Designing a minibinder against a Streptomyces SMI1/KNR4 family protein

The target, an SMI1/KNR4 family protein from Streptomyces (possibly a single domain of it): MSNDLRELTALCPPPAAPVRPRRAGAAVERTVPDSHRALVDAYGVGCFDEFLWIYGVGAENPHLDIAAATEVTRTILRGKPIPRIRAALAAHGLDTDDLVQWGGTDNGDVLLWVPVGAPDAWPTLIVEAGQLDFALVAESSTRVILGLLTGSLRVRCFPEDFPSERPEFAINPYA

The starting binder, 63 residues long: MTFSREERKIAKDVLKELKENGRYSKMTSQEIVDLLKDKMGGDYSDDKLYQLYITIWARRNFF

The predicted pose of the binder on its target:
């Protein structure tokens, strides 16, 4: 277990019976960072703080499946006038069709890997619902979650009442 | 477009009630948006409320 994941689990304990995606082949699993696979192994797919959802490869719920969510988001972004995001990606020789979605918020914001360098070093692009603003964070998904939940990472498009004082993880906070 | 925790809780509670009382399957998306507009107040557009509803609804249906 990484130090980042240990710190996150101390802050926000995993569920006793995680809903773990899978049974995709090893090649599909190699398309995501090892740190994210460890995160999903600990928590399963679900929701931090009734707001921030984490996705997994092969999740039964297609809205929490990385491949399915990625295709929906890529389709949306192709049709949007987002020259600042395109310029940021072009600096790395990438376009929006290279992005991979690992999370989302209950306000419709998306959290995407920018696949530059080694997978565990991929930064996260956070795009506001409606694509009016974005943040590029040079941190893994685990580190981004930890920063958001502690308040050490502030994203302008997130509501002022996030994070709560005692964030919790739930498989489905709407059940 | 940012919804507060309180606004999202109102939307979640409305949708949960509609599921529990059996009304959800008998309502159009526009009827659900109209109900959310009535319950949440504020000046949110139909498009914003529709996006919120779909986000909550999609996740709920697959757990």
């Amino acid at each position: 277990m990484s130090n980042d994941l240990r710190e996150l689990t101390a802050l926000c304990p995993p569920p006793a019976a995680p809903v773990r995606p899978r049974r995709a082949g090893a090649a599909v699993e190699r398309t995501v960072p090892d740190s994210h696979r460890a995160l999903v192994d600990a928590y399963g797919v679900g929701c931090f703080d009734e707001f921030l959802w984490i996705y997994g490869v092969g999740a039964e719920n297609p809205h929490l499946d990385i491949a399915a969510a990625t295709e929906v988001t890529r389709t949306i972004l192709r049709g949007k006038p987002i020259p600042r995001i395109r310029a940021a990606l072009a600096a790395h020789g990438l376009d929006t069709d290279d992005l991979v979605q690992w999370g989302g918020t209950d306000n419709g914001d998306v959290l995407l890997w920018v696949p530059v360098g080694a997978p565990d070093a991929w930064p996260t692009l956070i795009v506001e619902a409606g694509q009016l603003d974005f943040a590029l964070v040079a941190e893994s998904s685990t580190r981004v979650i930890l920063g958001l939940l502690t308040g050490s990472l502030r994203v302008r498009c997130f509501p002022e009442d996030f994070p709560s004082e005692r964030p919790e993880f739930a498989i489905n906070p709407y059940a | 477009m940012t919804f507060s925790r309180e606004e999202r809780k109102i939307a979640k509670d409305v949708l949960k009630e509609l599921k529990e009382n059996g009304r959800y399957s008998k309502m159009t998306s526009q009827e659900i948006v109209d109900l959310l507009k009535d319950k949440m107040g504020g000046d949110y557009s139909d498009d914003k409320l529709y996006q919120l509803y779909i986000t909550i609804w999609a996740r709920r249906n697959f757990f």

The site combines target strands bearing F51, W53 and Y55, a helical stretch around H63, and loops bearing N107, P159, Y174 and the acidic D49, E50, D106 and D161. The binder meets it with helices 1 and 3 and the loops at both ends of its chain. All structures and binding changes here come from a computational model, and none is measured.

Each step edits the working design, meaning the best so far, and only a predicted improvement is carried forward.

1. Is the predicted effect of F3D on affinity positive, negative, or null? Strongly negative. F3, in the binder's opening loop, rests against target N107 and hydrogen bonds to it through the backbone. With aspartate there, the model cannot place the binder reliably, so no new contacts can be read. Trading a large ring for a negative charge may be costly at so acidic a site. F3 stays.

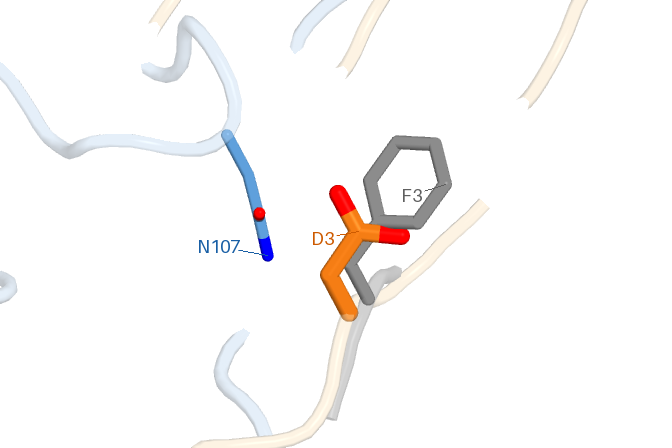
F3D beside target N107, with the old side chain gray, the new one orange and target residues blue. Throughout, dashed lines are the polar contacts of just the one model drawn; the description keeps to bonds found in a majority of the models.

2. Might the R60Y variant be expected to bind the target more poorly? No; it should bind better. Both arginine and tyrosine at this helix 3 position lie against target Y174, while binder F62 shifts from target H63 to E60. The partner at position 60 is unchanged, but an aromatic ring may fit it better than a flexible, charged chain does. R60Y enters the working design.

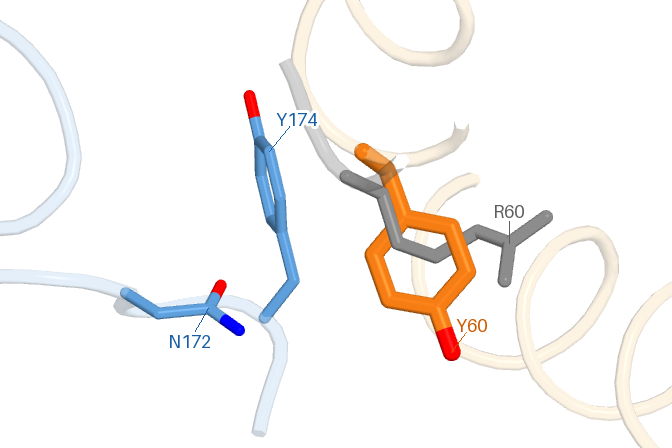
R60Y with target N172 and Y174.

3. Is I56Y likely to be harmful to binding? Yes, it is predicted to be harmful. I56, on helix 3, only grazes target D106, and tyrosine finds no lasting partner. Nearby, binder A58 loses target H63, and binder R59 loses both its packing against target W53 and its hydrogen bond to Y55. The larger ring probably disturbs how the helix sits, and I56 is retained.

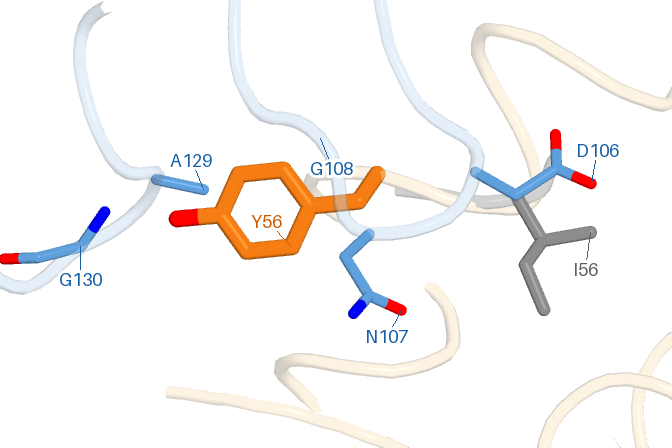
I56Y with target D106, N107, G108, A129 and G130, the old binder overlaid on the new pose.

4. Do K16V and R59Q together reduce binding to the target? Yes, the model predicts a reduction. On helix 1, valine gives up the lysine's faint contact with target Y174 and A175. On helix 3, glutamine still lies against target W53 and hydrogen bonds to W53 and Y55, but lacks the arginine's salt bridge to D106 and contact with L64. Leaving D106 is a plausible cost, although the edits cannot be judged separately. Neither is kept.

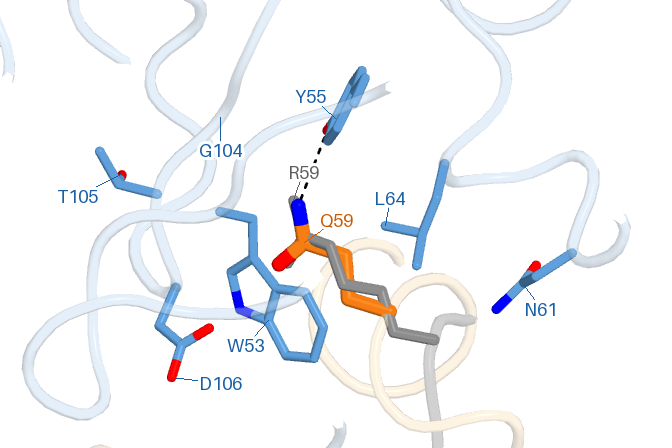
R59Q among target W53, Y55, L64 and D106.

5. How would you describe the impact of F3N on binding? Negative, according to the prediction. Asparagine loses the opening loop's backbone hydrogen bond to target N107 and merely brushes N107 and P159. Farther away, binder A58 loses target H63. Since asparagine has the same backbone atoms to offer, the ring may help by holding the loop in place. F3 remains.

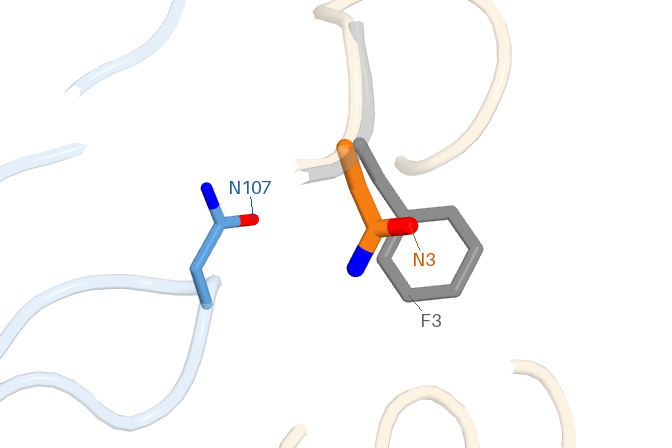
F3N next to target N107.

6. Is the computed effect of Y60D on affinity positive, negative, or null? Negative. The tyrosine on helix 3 leans on target Y174, whereas aspartate makes no stable contact, and binder K12 also loses its salt bridge to target D106. Aspartate seems too short to reach Y174 and poorly suited to an acidic neighborhood. The working design keeps Y60.

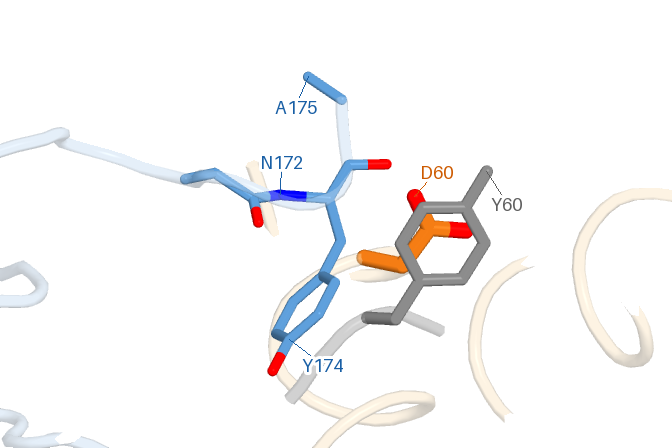
Y60D with target N172, Y174 and A175.

7. Might the M1L variant be expected to bind the target more poorly? No; binding should be similar. The binder's first residue skims target N107, E128 and A129 as methionine, and only E128 as leucine. Such light contacts at a chain end probably contribute little. With no gain, M1 stays.

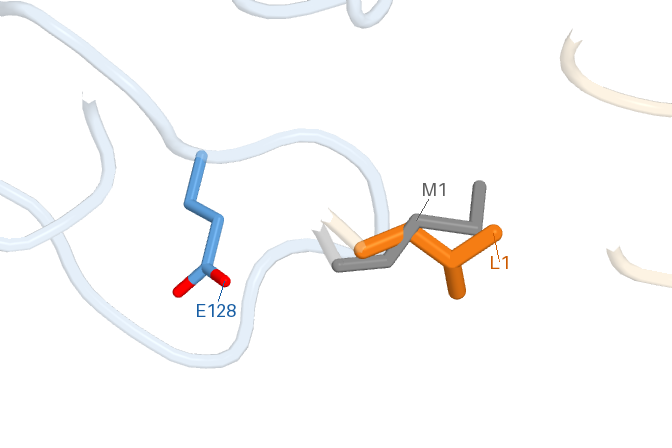
M1L near target E128.

8. Is F62T likely to be harmful to binding? Yes, harm is expected. In the binder's closing loop, F62 spreads across target E60, N61 and P62. Threonine replaces that packing with a hydrogen bond to target N61, which apparently does not repay the loss of a broad ring surface. The edit is dropped.

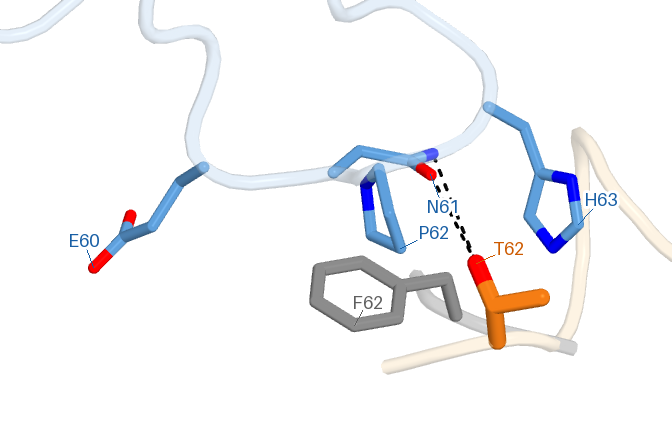
F62T with target E60, N61, P62 and H63.

9. Do R5T and Y60F together reduce binding to the target? Yes, predicted binding falls. R5, on helix 1, forms salt bridges with target D49 and E50 and hydrogen bonds to the backbones of D49 and D161. Threonine bonds only to D161. On helix 3, F60 still meets target Y174. The lost charge pairing looks the likelier cause, but removing the tyrosine's hydroxyl may also matter. Both edits are discarded.

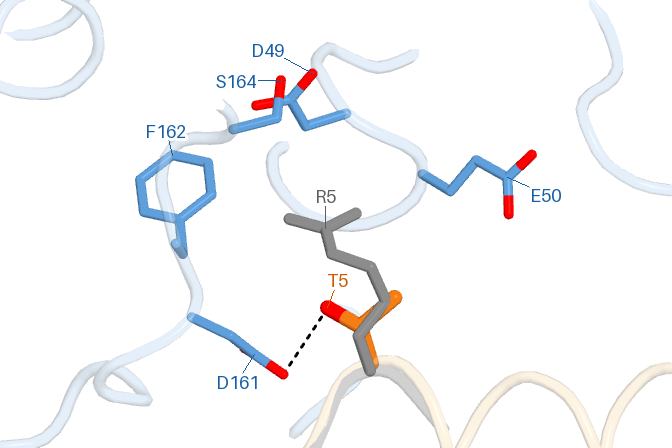
R5T among target D49, E50, D161, F162 and S164.

10. How would you describe the impact of F3L on binding? Negative, in the model. Leucine preserves the opening loop's backbone hydrogen bond to target N107, so the contacts do not explain the decline. With aspartate and asparagine also faring worse, the inference is that the ring's size or shape supplies something that hydrophobicity alone does not. F3 is kept.

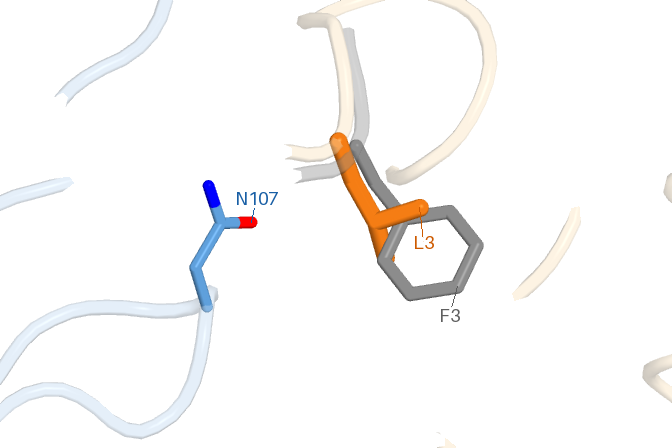
F3L beside target N107.

11. Is the predicted effect of R59D on affinity positive, negative, or null? Negative. Aspartate on helix 3 still touches target W53, but gives up the hydrogen bond to Y55 and the contact with L64. Where arginine pairs with target D106, two negative charges now sit close together and probably repel each other. The edit is not adopted.

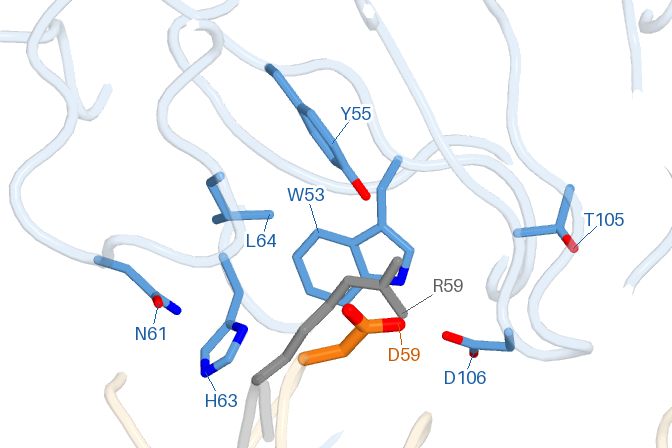
R59D among target W53, Y55, L64 and D106.

12. Might the M1Q variant be expected to bind the target more poorly? No; predicted binding is about the same. Like leucine, glutamine retains only a glancing contact with target E128. Polar and nonpolar replacements behave alike, which suggests that the target is fairly indifferent to this end residue. The working design is unchanged.

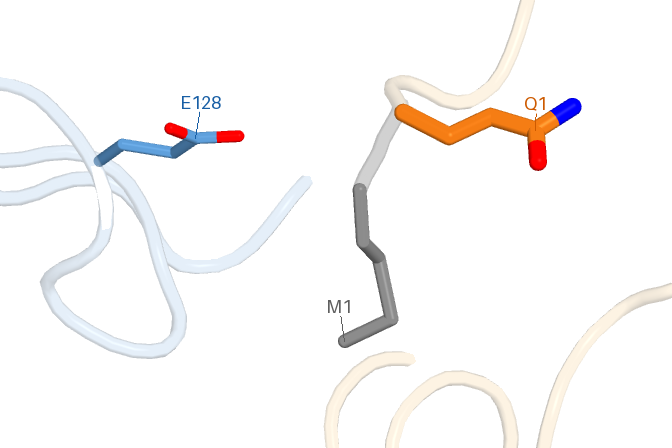
M1Q near target E128.

13. Is R59H likely to be harmful to binding? No, a large benefit is predicted. Histidine gives up the arginine's salt bridge to target D106 and its contact with L64, but hydrogen bonds to W53, Y55 and D106 and nestles against W53, Y55, G104 and T105. Elsewhere, binder D13 gains a hydrogen bond to target Y174, the backbone of binder A58 bonds to target N61, and binder W57 meets target H63, although binder F62 leaves target E60 and N61. A compact polar ring seems to fit closely against these strands while still engaging D106, which neither glutamine nor aspartate manages. R59H joins the working design.

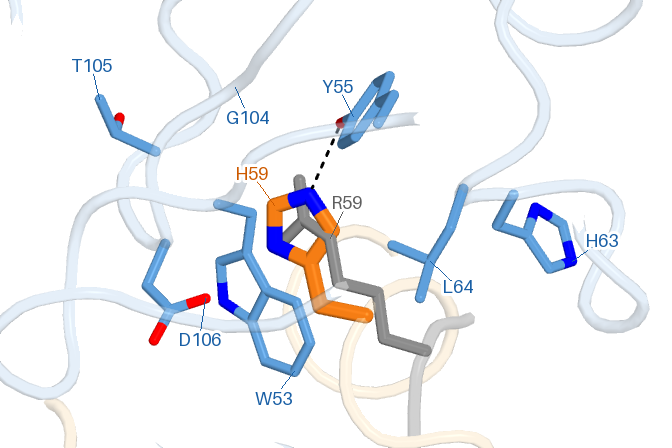
R59H among target W53, Y55, G104, T105 and D106.

14. Do T2I and A58N together reduce binding to the target? No, they are predicted to increase it. In the opening loop, threonine only brushes target N107, C157 and P159, while isoleucine settles against C157 and P159. On helix 3, N58 repeats the alanine's backbone hydrogen bond to target N61 and its contact with H63. Binder I56 now meets target D106 and binder F63 meets target N61 and H63, as binder W57 and N61 each lose a contact. Better nonpolar packing at position 2 is a reasonable explanation, but neither edit is tested alone. Both are carried forward.

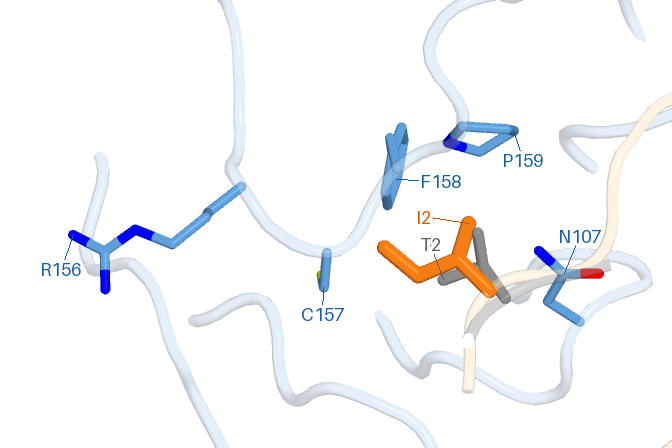
T2I with target N107, R156, C157, F158 and P159.

15. How would you describe the impact of T28S on binding? Negligible, by the model's estimate. This binder loop position has no persistent contact with the target as either threonine or serine, so removing a methyl group presumably leaves the interface undisturbed. T28 stays.

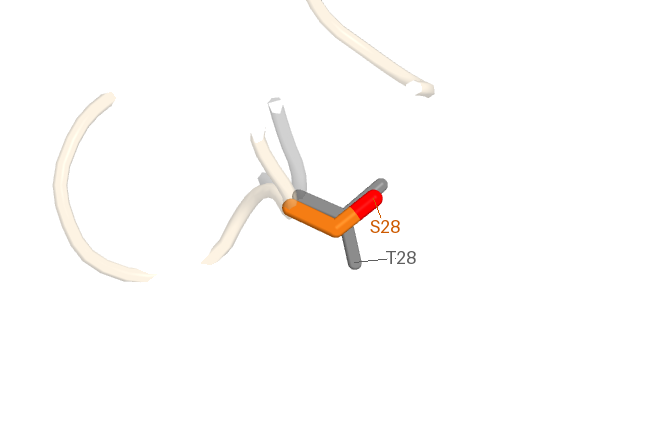
T28S, with no target residue close enough to be drawn.

16. Is the computed effect of D13F on affinity positive, negative, or null? Strongly negative. D13, on helix 1, hydrogen bonds to target Y174, and phenylalanine finds no steady partner in its place. Binder I56 also loses target D106, and binder F63 loses target N61. The hydrogen bond may help seat the whole binder, or the bulky ring may displace it. The edit is rejected.

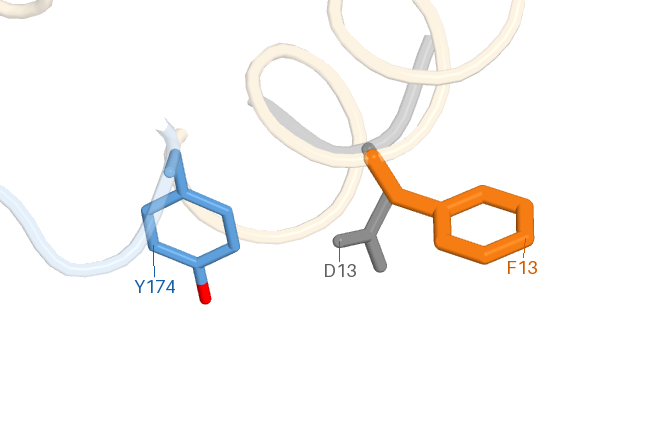
D13F beside target Y174.

The best design overall carries T2I, A58N, R59H and R60Y, and is predicted to bind far better than the start, with a confidently modelled interface: MIFSREERKIAKDVLKELKENGRYSKMTSQEIVDLLKDKMGGDYSDDKLYQLYITIWNHYNFF

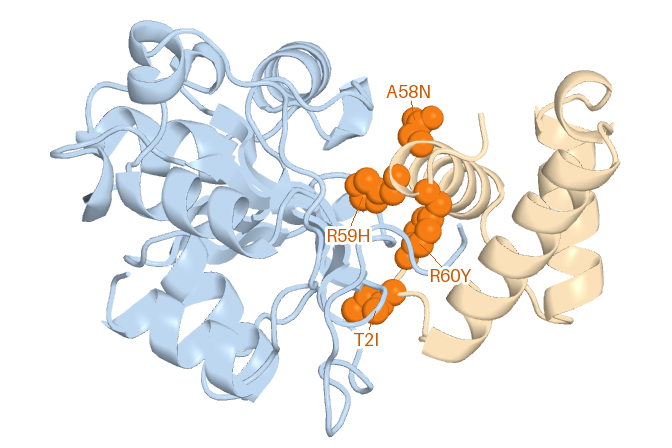
The final complex, with the target pale blue, the binder pale orange and side chains that differ from the start as orange spheres.

The predictions favor a binder that presents two rings from helix 3. At position 59 they favor histidine, which fits against target W53, Y55, G104 and T105 and hydrogen bonds to Y55 and D106. At position 60 they favor tyrosine, which in the final model lies against target W53, P173 and Y174 and also hydrogen bonds to D106.

On helix 1, the favored side chains are polar. Binder R5 reaches target D49 and D161, and binder D13 hydrogen bonds to target Y174. Binder K12 pairs with target D106, although it is never edited, and R5 is edited only alongside another residue. In the end loops, the predictions prefer phenylalanine at binder positions 3 and 62. They also favor a nonpolar isoleucine at position 2, against target C157 and P159, at least in combination with binder N58.

The predictions argue against aspartate at binder positions 3, 59 and 60, near the target's D106 and N107 loop, and against bulky rings at binder positions 13 and 56. The edits tried at positions 1 and 28, which have little or no contact with the target, make no appreciable difference to predicted binding.